# A nanobody against a helical face of a YdhG-like protein

The nanobody covered a mostly helical surface of a YdhG-like domain-containing protein, where nonpolar side chains lay among acidic and other polar ones.

Target sequence: MEVNKVTFNSIDEYISTFPPEVQEKLITIWQVIKEAAPEATEKISYQMSTFAFHGNLVHFAAYKNHIGFYPAPSGIEAFKEDIAQYKGAKGSVQFPLEQPLPYELISKIVKFRVAENENKAKNKKKKEK

Starting nanobody: QVQLQESGGGVVGPGGSLRLACAFSGRTSDILKIAWFRQTPGEERDFVAAIFWRSGFTSYGDFVEGRFTITRDNAKNTVNLQMNFLKPEDTADYYCAATTLDRNYKRYTYWGQGTQVTVSS

Predicted complex (target, then binder):
Amino acid sequence: MEVNKVTFNSIDEYISTFPPEVQEKLITIWQVIKEAAPEATEKISYQMSTFAFHGNLVHFAAYKNHIGFYPAPSGIEAFKEDIAQYKGAKGSVQFPLEQPLPYELISKIVKFRVAENENKAKNKKKKEK
Amino acid sequence: QVQLQESGGGVVGPGGSLRLACAFSGRTSDILKIAWFRQTPGEERDFVAAIFWRSGFTSYGDFVEGRFTITRDNAKNTVNLQMNFLKPEDTADYYCAATTLDRNYKRYTYWGQGTQVTVSS
Repeated sequence: MEVNKVTFNSIDEYISTFPPEVQEKLITIWQVIKEAAPEATEKISYQMSTFAFHGNLVHFAAYKNHIGFYPAPSGIEAFKEDIAQYKGAKGSVQFPLEQPLPYELISKIVKFRVAENENKAKNKKKKEK
Repeated sequence: QVQLQESGGGVVGPGGSLRLACAFSGRTSDILKIAWFRQTPGEERDFVAAIFWRSGFTSYGDFVEGRFTITRDNAKNTVNLQMNFLKPEDTADYYCAATTLDRNYKRYTYWGQGTQVTVSS
């Protein structure tokens, strides 16, 4: 059994491994994140799609019955009431595949994380001077 | 296979409005995203707006500045671009384009023939 041997070179390759209906949702989330964070870089890390902008920004992955979205604990806390209906943990929220995904909310969360990382980067540069 | 046809172009004064339509035919289940691009002679195409066919999620080019609205009509297999507060720099050929959920979903594989929009004083 070689569960840990599956690797991907890109988010495109990762998405291509799912059924078409799941692919469409993953591509939509990908585009939502790209629009909200146009300067973020993207990569794949062990079955998770990862965006970075002045550090890790957000991650997402598809599971059997849901999409896992990982906007860091600060993203979860900032949108706690907006995501209250969903299952989640300190740094994650689960969006059921059987329901329409909340793309507008995802966009807002990503924009919050962009601003947060940008501010932290600016504060580091001021401190280093 | 998907075929696209634009309509609604024309001549309008500055500050005016036009409504473009993109009608498409073929396999509706294959459509992922419909977008509008524009092109001035001698320049590269500019992204104007896009809409995901099933989810309705939209995006816009920066120069749109809230002046344009992209909408869809699933029953008529059309995507519309409402253009308000038009400026002379909006003068261009406007094209609709489609991405399908095949190996080319990051590229716009299907294109219409274009419709001319002229904004003149």

All structures and binding changes described here were computed, and none was checked by experiment. Residues are numbered sequentially along each chain, not by an antibody scheme. Each mutant was made from, and compared with, the running best, initially the starting nanobody.

## R54K, F57R and K106N

The binder's Arg54 and Lys106 formed salt bridges with the target's Glu24 and Asp12, respectively, while its Phe57 lay against the target's Val32 and Tyr103. The combination was predicted to reduce affinity sharply. No reliable pose emerged, perhaps because an aromatic contact and a charge pair were removed together.

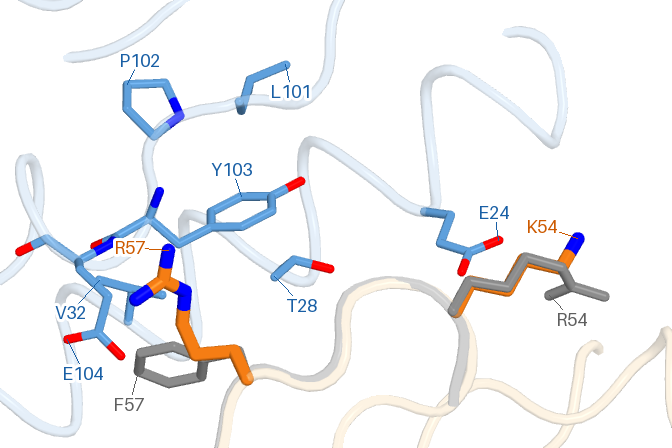
F57R and R54K overlaid on the earlier pose, with old side chains gray, new ones orange and target residues, including Glu24, Val32 and Tyr103, blue. Here and below, any dashes link polar atoms that lie close in one sampled model; the description keeps to bonds found in a majority of the models.

## F52L and R54S

The binder's Phe52 rested on the target's Thr28 and Gln31, and its Arg54 paired with the target's Glu24. Bearing these substitutions, the nanobody was expected to bind much less strongly. It could not be placed confidently; serine cannot form a salt bridge, and leucine may have covered less of the helix.

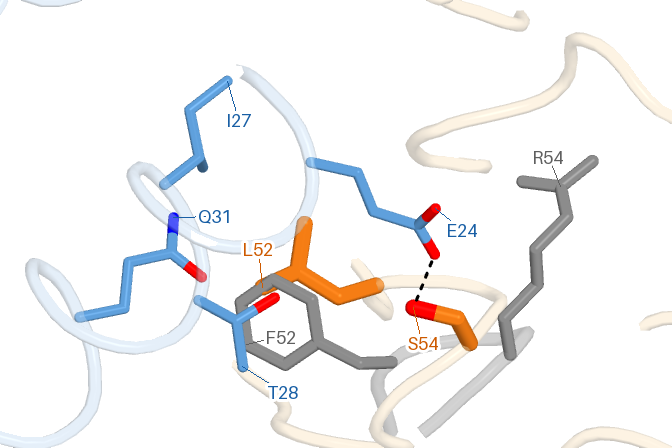
F52L and R54S beside the target's Glu24, Thr28 and Gln31.

## S55F and L101R

The binder's Ser55 touched the target's Tyr103, and its Leu101 met the target's Pro20. The likely result was far worse binding. The pose became uncertain, possibly through crowding at position 55 or a charge placed against proline.

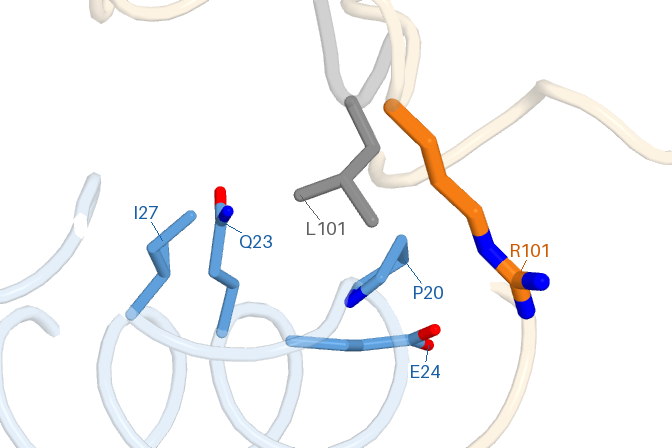
L101R overlaid on the earlier pose, near the target's Pro20 and Gln23.

## K33I, R54A and Y105H

The binder's Lys33 grazed the target's Gln31, and its Arg54 paired with Glu24. Its Tyr105 hydrogen-bonded to the target's Asp12 and lay against Ile27 and Trp30. This mutant was computed to lose much affinity. With no dependable pose, the missing salt bridge and the smaller, more polar ring were both plausible causes.

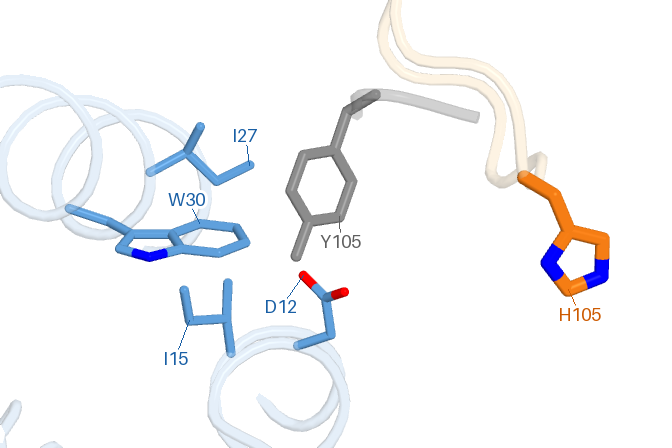
Y105H overlaid on the earlier pose, near the target's Asp12, Ile27 and Trp30.

## L101G

The binder's Leu101 sat against the target's Pro20. With glycine there, predicted binding was far weaker. This mutation alone left the pose unresolved, suggesting that leucine supplied important nonpolar contact or that glycine loosened CDR3.

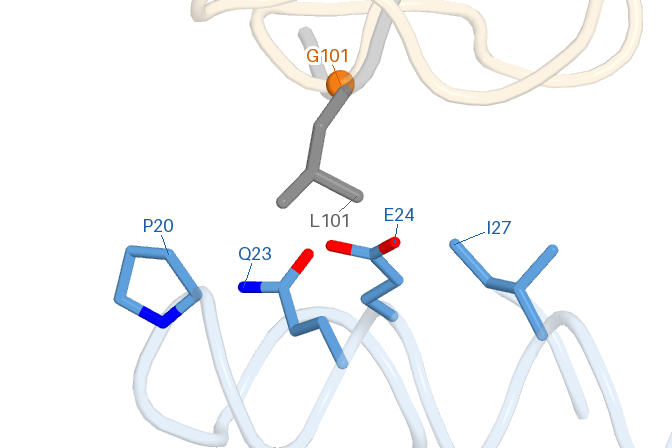
L101G overlaid on the earlier pose, near the target's Pro20.

## K106R

The binder's Lys106 lay against the target's Trp30 and formed a salt bridge with Asp12. The prediction was better binding, and this mutant became the running best. Arginine kept both contacts and added a salt bridge to the target's Glu42. Its broad guanidinium group apparently served two carboxylates, outweighing the like charge of the target's nearby Lys34.

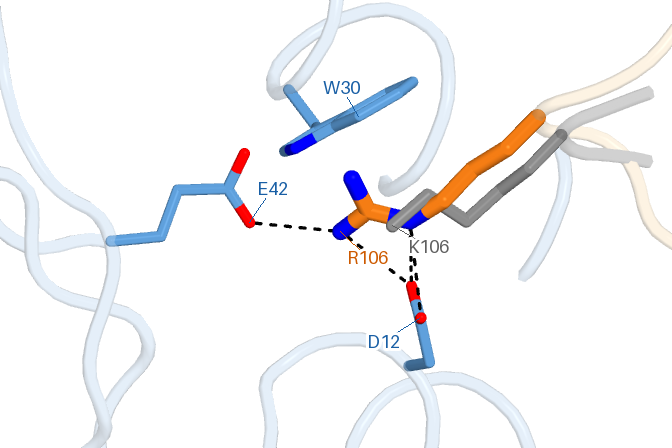
K106R with the target's Asp12, Trp30 and Glu42.

## K33Y, W53M and R106K

The binder's Lys33 brushed the target's Gln31, its Trp53 had no stable contact, and its Arg106 bridged the target's Asp12 and Glu42. The set was predicted to lower affinity greatly. No credible pose remained. Since Lys106 had supported one earlier, the other mutations probably contributed.

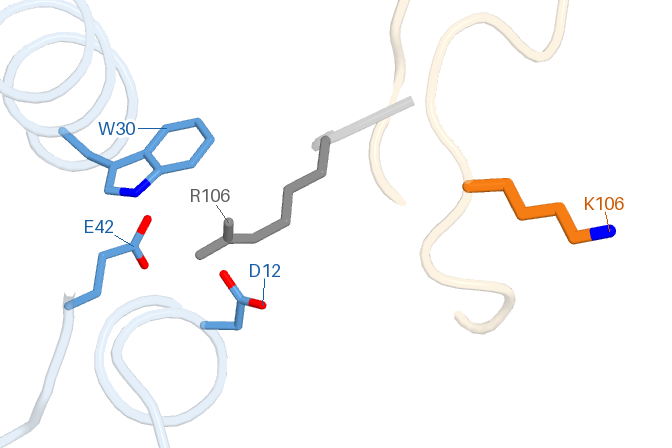
R106K overlaid on the earlier pose, near the target's Asp12, Trp30 and Glu42.

## L32V and Y105F

The binder's Leu32 touched the target's Glu24 and Ile27, and its Tyr105 hydrogen-bonded to the target's Asp12. With both mutations, the nanobody was expected to bind less strongly. The shorter valine no longer reached Glu24. Phenylalanine lost the hydrogen bond but lay against the target's Asp12, Ile15, Ile27 and Trp30. Either loss could have been responsible.

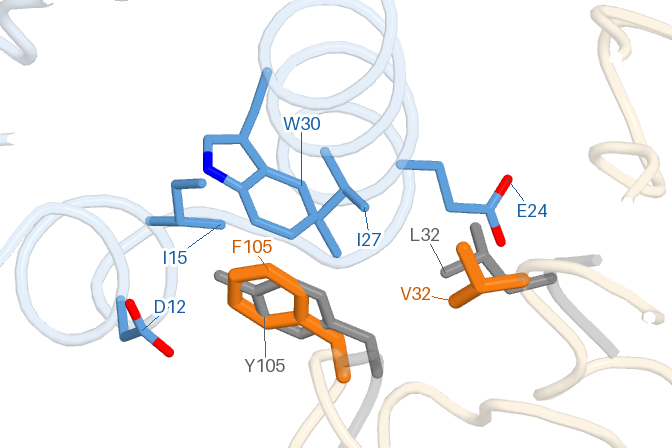
Y105F and L32V with the target's Asp12, Ile15, Glu24, Ile27 and Trp30.

## K33Y, F52I and R106K

The binder's Phe52 covered the target's Ile27, Thr28 and Gln31, its Lys33 skimmed Gln31, and its Arg106 held two salt bridges. Much worse binding was the likely outcome. The pose was again uncertain; branched isoleucine may have replaced the flat ring poorly, although the other mutations could also explain the loss.

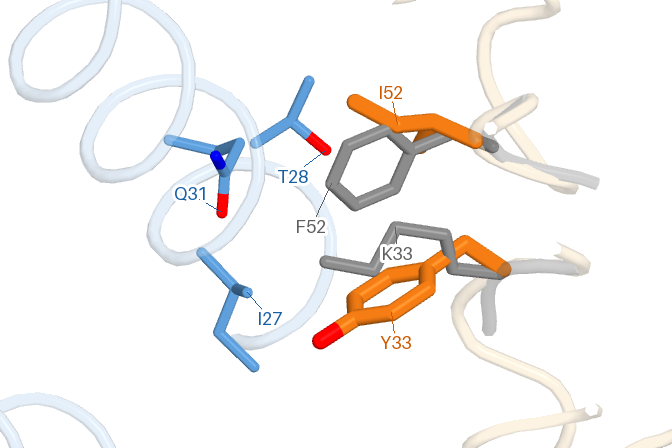
F52I and K33Y overlaid on the earlier pose, near the target's Ile27, Thr28 and Gln31.

## L101I and Y105L

The binder's Leu101 met the target's Pro20 and Gln23, while its Tyr105 contacted the target's Asp12, Ile27 and Trp30. The pair was computed to cut affinity steeply. No trustworthy pose was found although both replacements were nonpolar, suggesting that shape mattered at one or both sites.

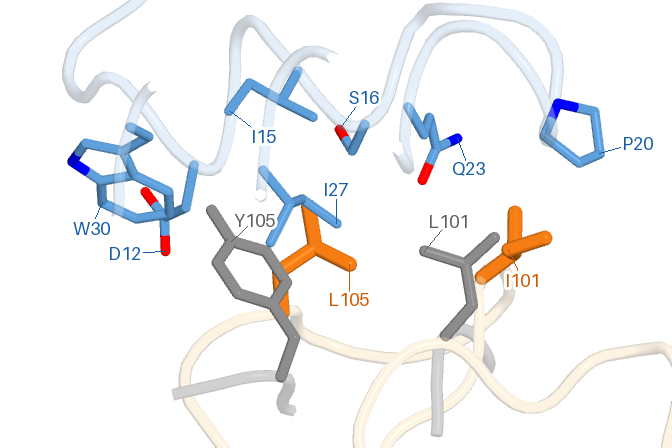
Y105L and L101I near the target's Pro20, Ile27 and Trp30.

## N104S

The binder's Asn104 had no persistent target contact. With serine, predicted binding strength was essentially unchanged, and the mutation was not kept. Serine made no lasting contact either, consistent with a tolerant position.

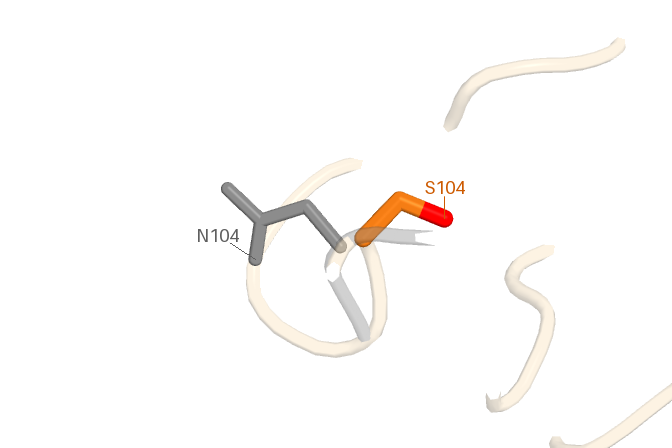
N104S, with no target residue close enough to draw.

## F57Y and Y105F

The binder's Phe57 lay on the target's Val32 and Tyr103, and its Tyr105 hydrogen-bonded to the target's Asp12. The forecast was better binding, and both mutations entered the running best. Tyr57 kept the ring's contacts, reached the target's Thr28 and hydrogen-bonded to Glu35. Phe105 gave up its hydrogen bond but touched the target's Ile15. The hydroxyl seemed more useful at position 57, and L32V now looked the likelier cause of the earlier loss with Y105F, though none of these mutations was tested alone.

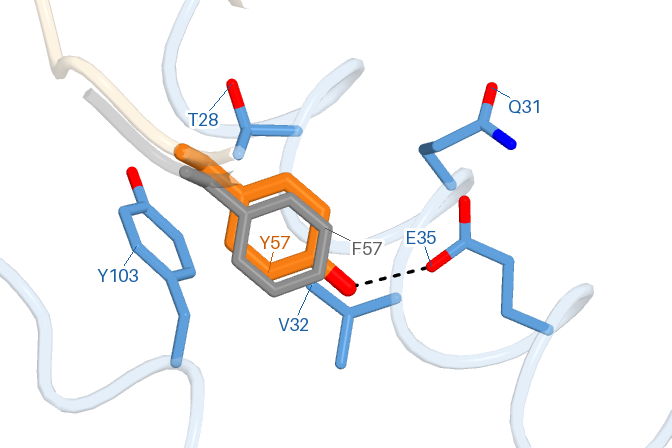
F57Y with the target's Thr28, Val32, Glu35 and Tyr103.

## S55T, R103G and N104S

The binder's Ser55 made only glancing contact with the target's Thr28 and Tyr103. Its Arg103 had no stable partner, and its Asn104 grazed the target's Asp12. Together the mutations were predicted to enhance affinity, and all were carried forward. Thr55 nestled against the target's Glu24, Lys25, Thr28 and Tyr103 and hydrogen-bonded to Thr28. Its extra methyl group plausibly improved the fit. Gly103 and Ser104 made no steady contacts, but an effect on the loop could not be excluded.

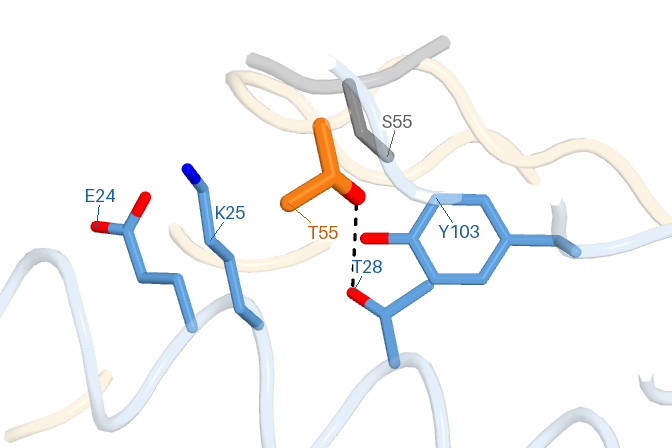
S55T with the target's Glu24, Lys25, Thr28 and Tyr103.

## L32R, T55I and Y57L

The binder's Leu32 touched the target's Glu24 and Ile27, while its Thr55 and Tyr57 hydrogen-bonded to the target's Thr28 and Glu35, respectively. This nanobody was expected to bind far less strongly. It had no convincing pose, perhaps because both hydroxyls vanished and a charge arrived beside Ile27.

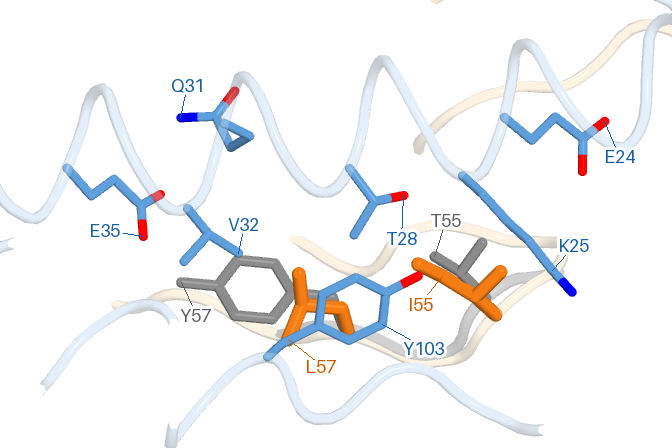
Y57L and T55I overlaid on the earlier pose, near the target's Thr28, Val32, Glu35 and Tyr103.

## I31S

The binder's Ile31 had no steady contact with the target. The prediction was much worse binding. Serine made no contact either, but the pose shifted and the binder's Thr55 lost the target's Glu24 and Lys25. Direct contacts at position 31 did not explain this; isoleucine may have supported the shape of CDR1.

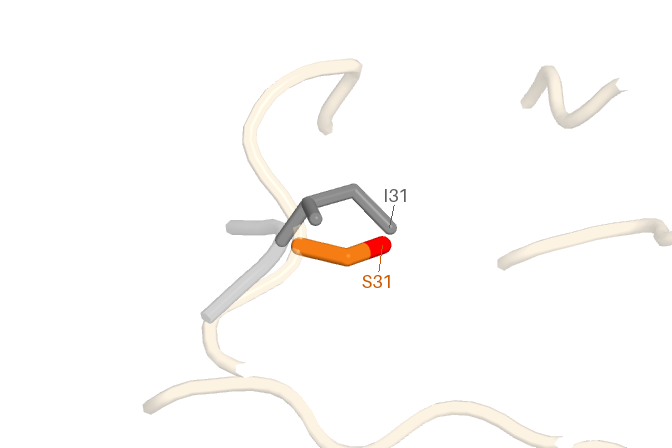
I31S, with no target residue within drawing range.

## D30N and R107K

Neither Asp30 nor Arg107 of the binder consistently touched the target. The pair was computed to be roughly neutral for affinity and was not retained. Both replacements stayed out of contact, probably explaining the tolerance, although the binder's Tyr57 gained contact with the target's Gln31.

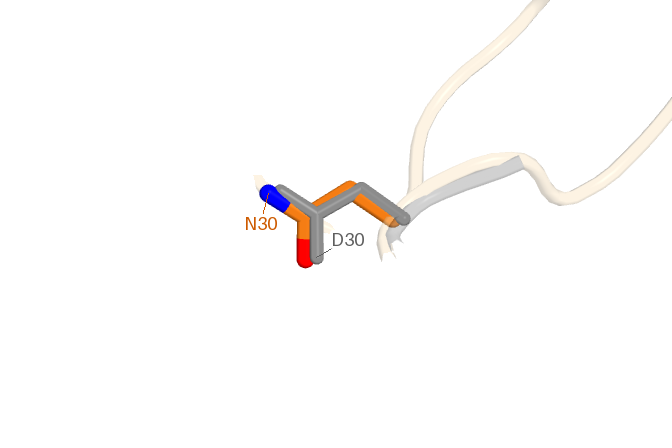
D30N, with no target residue near enough to show.

## Y57E and F105N

The binder's Tyr57 lay on the target's Thr28, Val32, Glu35 and Tyr103, and its Phe105 on the target's Asp12, Ile27 and Trp30. With both replaced, predicted binding was far weaker. No pose was secure; two rings had gone, and glutamate may have been repelled by the target's Glu35.

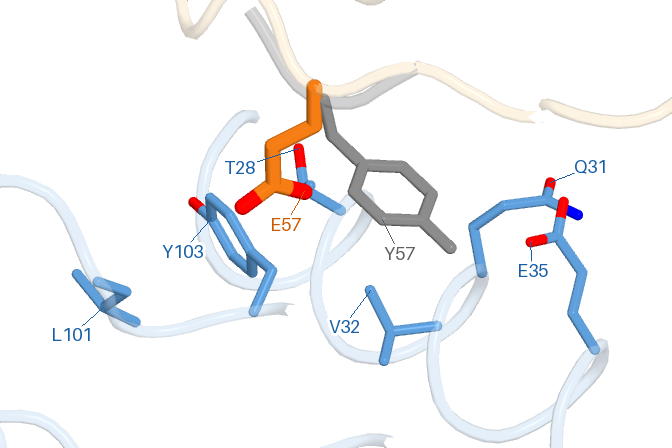
Y57E overlaid on the earlier pose, near the target's Val32, Glu35 and Tyr103.

## R106I

The binder's Arg106 rested on the target's Trp30 and bridged Asp12 and Glu42. The likely outcome was much worse binding. The pose became unreliable, presumably because isoleucine could pair with neither carboxylate.

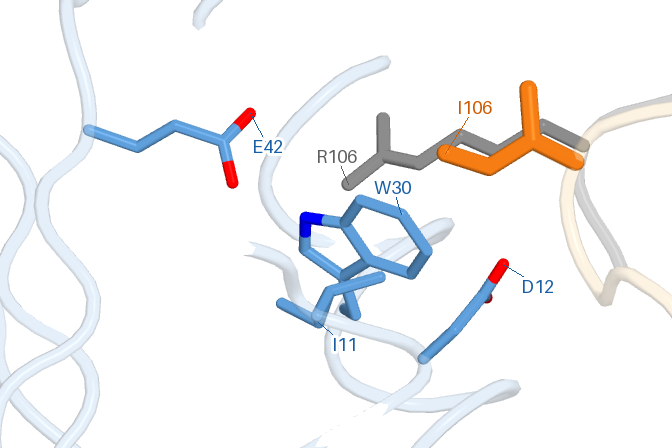
R106I near the target's Asp12, Trp30 and Glu42.

## What the target favored

The best design carried S55T, F57Y, R103G, N104S, Y105F and K106R. It had a confidently modelled interface and far better predicted binding than the starting nanobody.

Final nanobody: QVQLQESGGGVVGPGGSLRLACAFSGRTSDILKIAWFRQTPGEERDFVAAIFWRTGYTSYGDFVEGRFTITRDNAKNTVNLQMNFLKPEDTADYYCAATTLDGSFRRYTYWGQGTQVTVSS

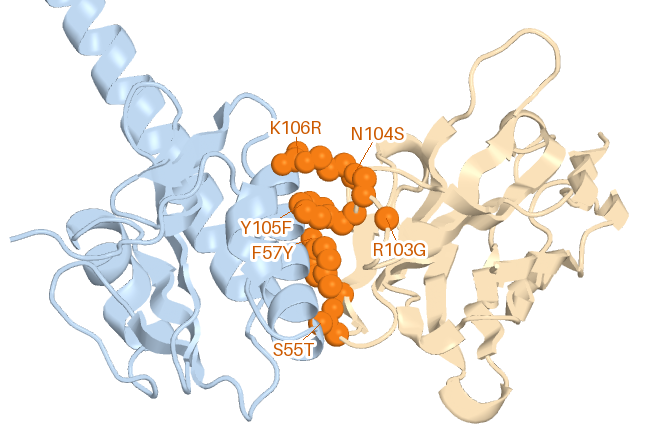
The final complex, with the target pale blue, the binder pale orange and side chains changed from the start as orange spheres.

In CDR3, the predictions favored arginine at binder position 106, against the target's Trp30 and paired with Asp12 and Glu42. They also favored an aromatic ring at 105 against the target's Ile27 and Trp30, and leucine at 101 against Pro20.

In CDR2, the preferred design had Thr55 and Tyr57, whose hydroxyls could reach the target's Thr28 and Glu35. It retained Phe52 over the target's Ile27, Thr28 and Gln31, Arg54 paired with Glu24, and, in CDR1, Leu32 against Ile27. These preferences came from combined mutations and were less certain individually.

The clearest things to avoid, according to the predictions, were an uncharged isoleucine at binder position 106, glycine at 101 and serine at 31, even though that last position made no steady target contact. Every mutant that replaced the ring at 52, 57 or 105 with a nonaromatic side chain also fared poorly.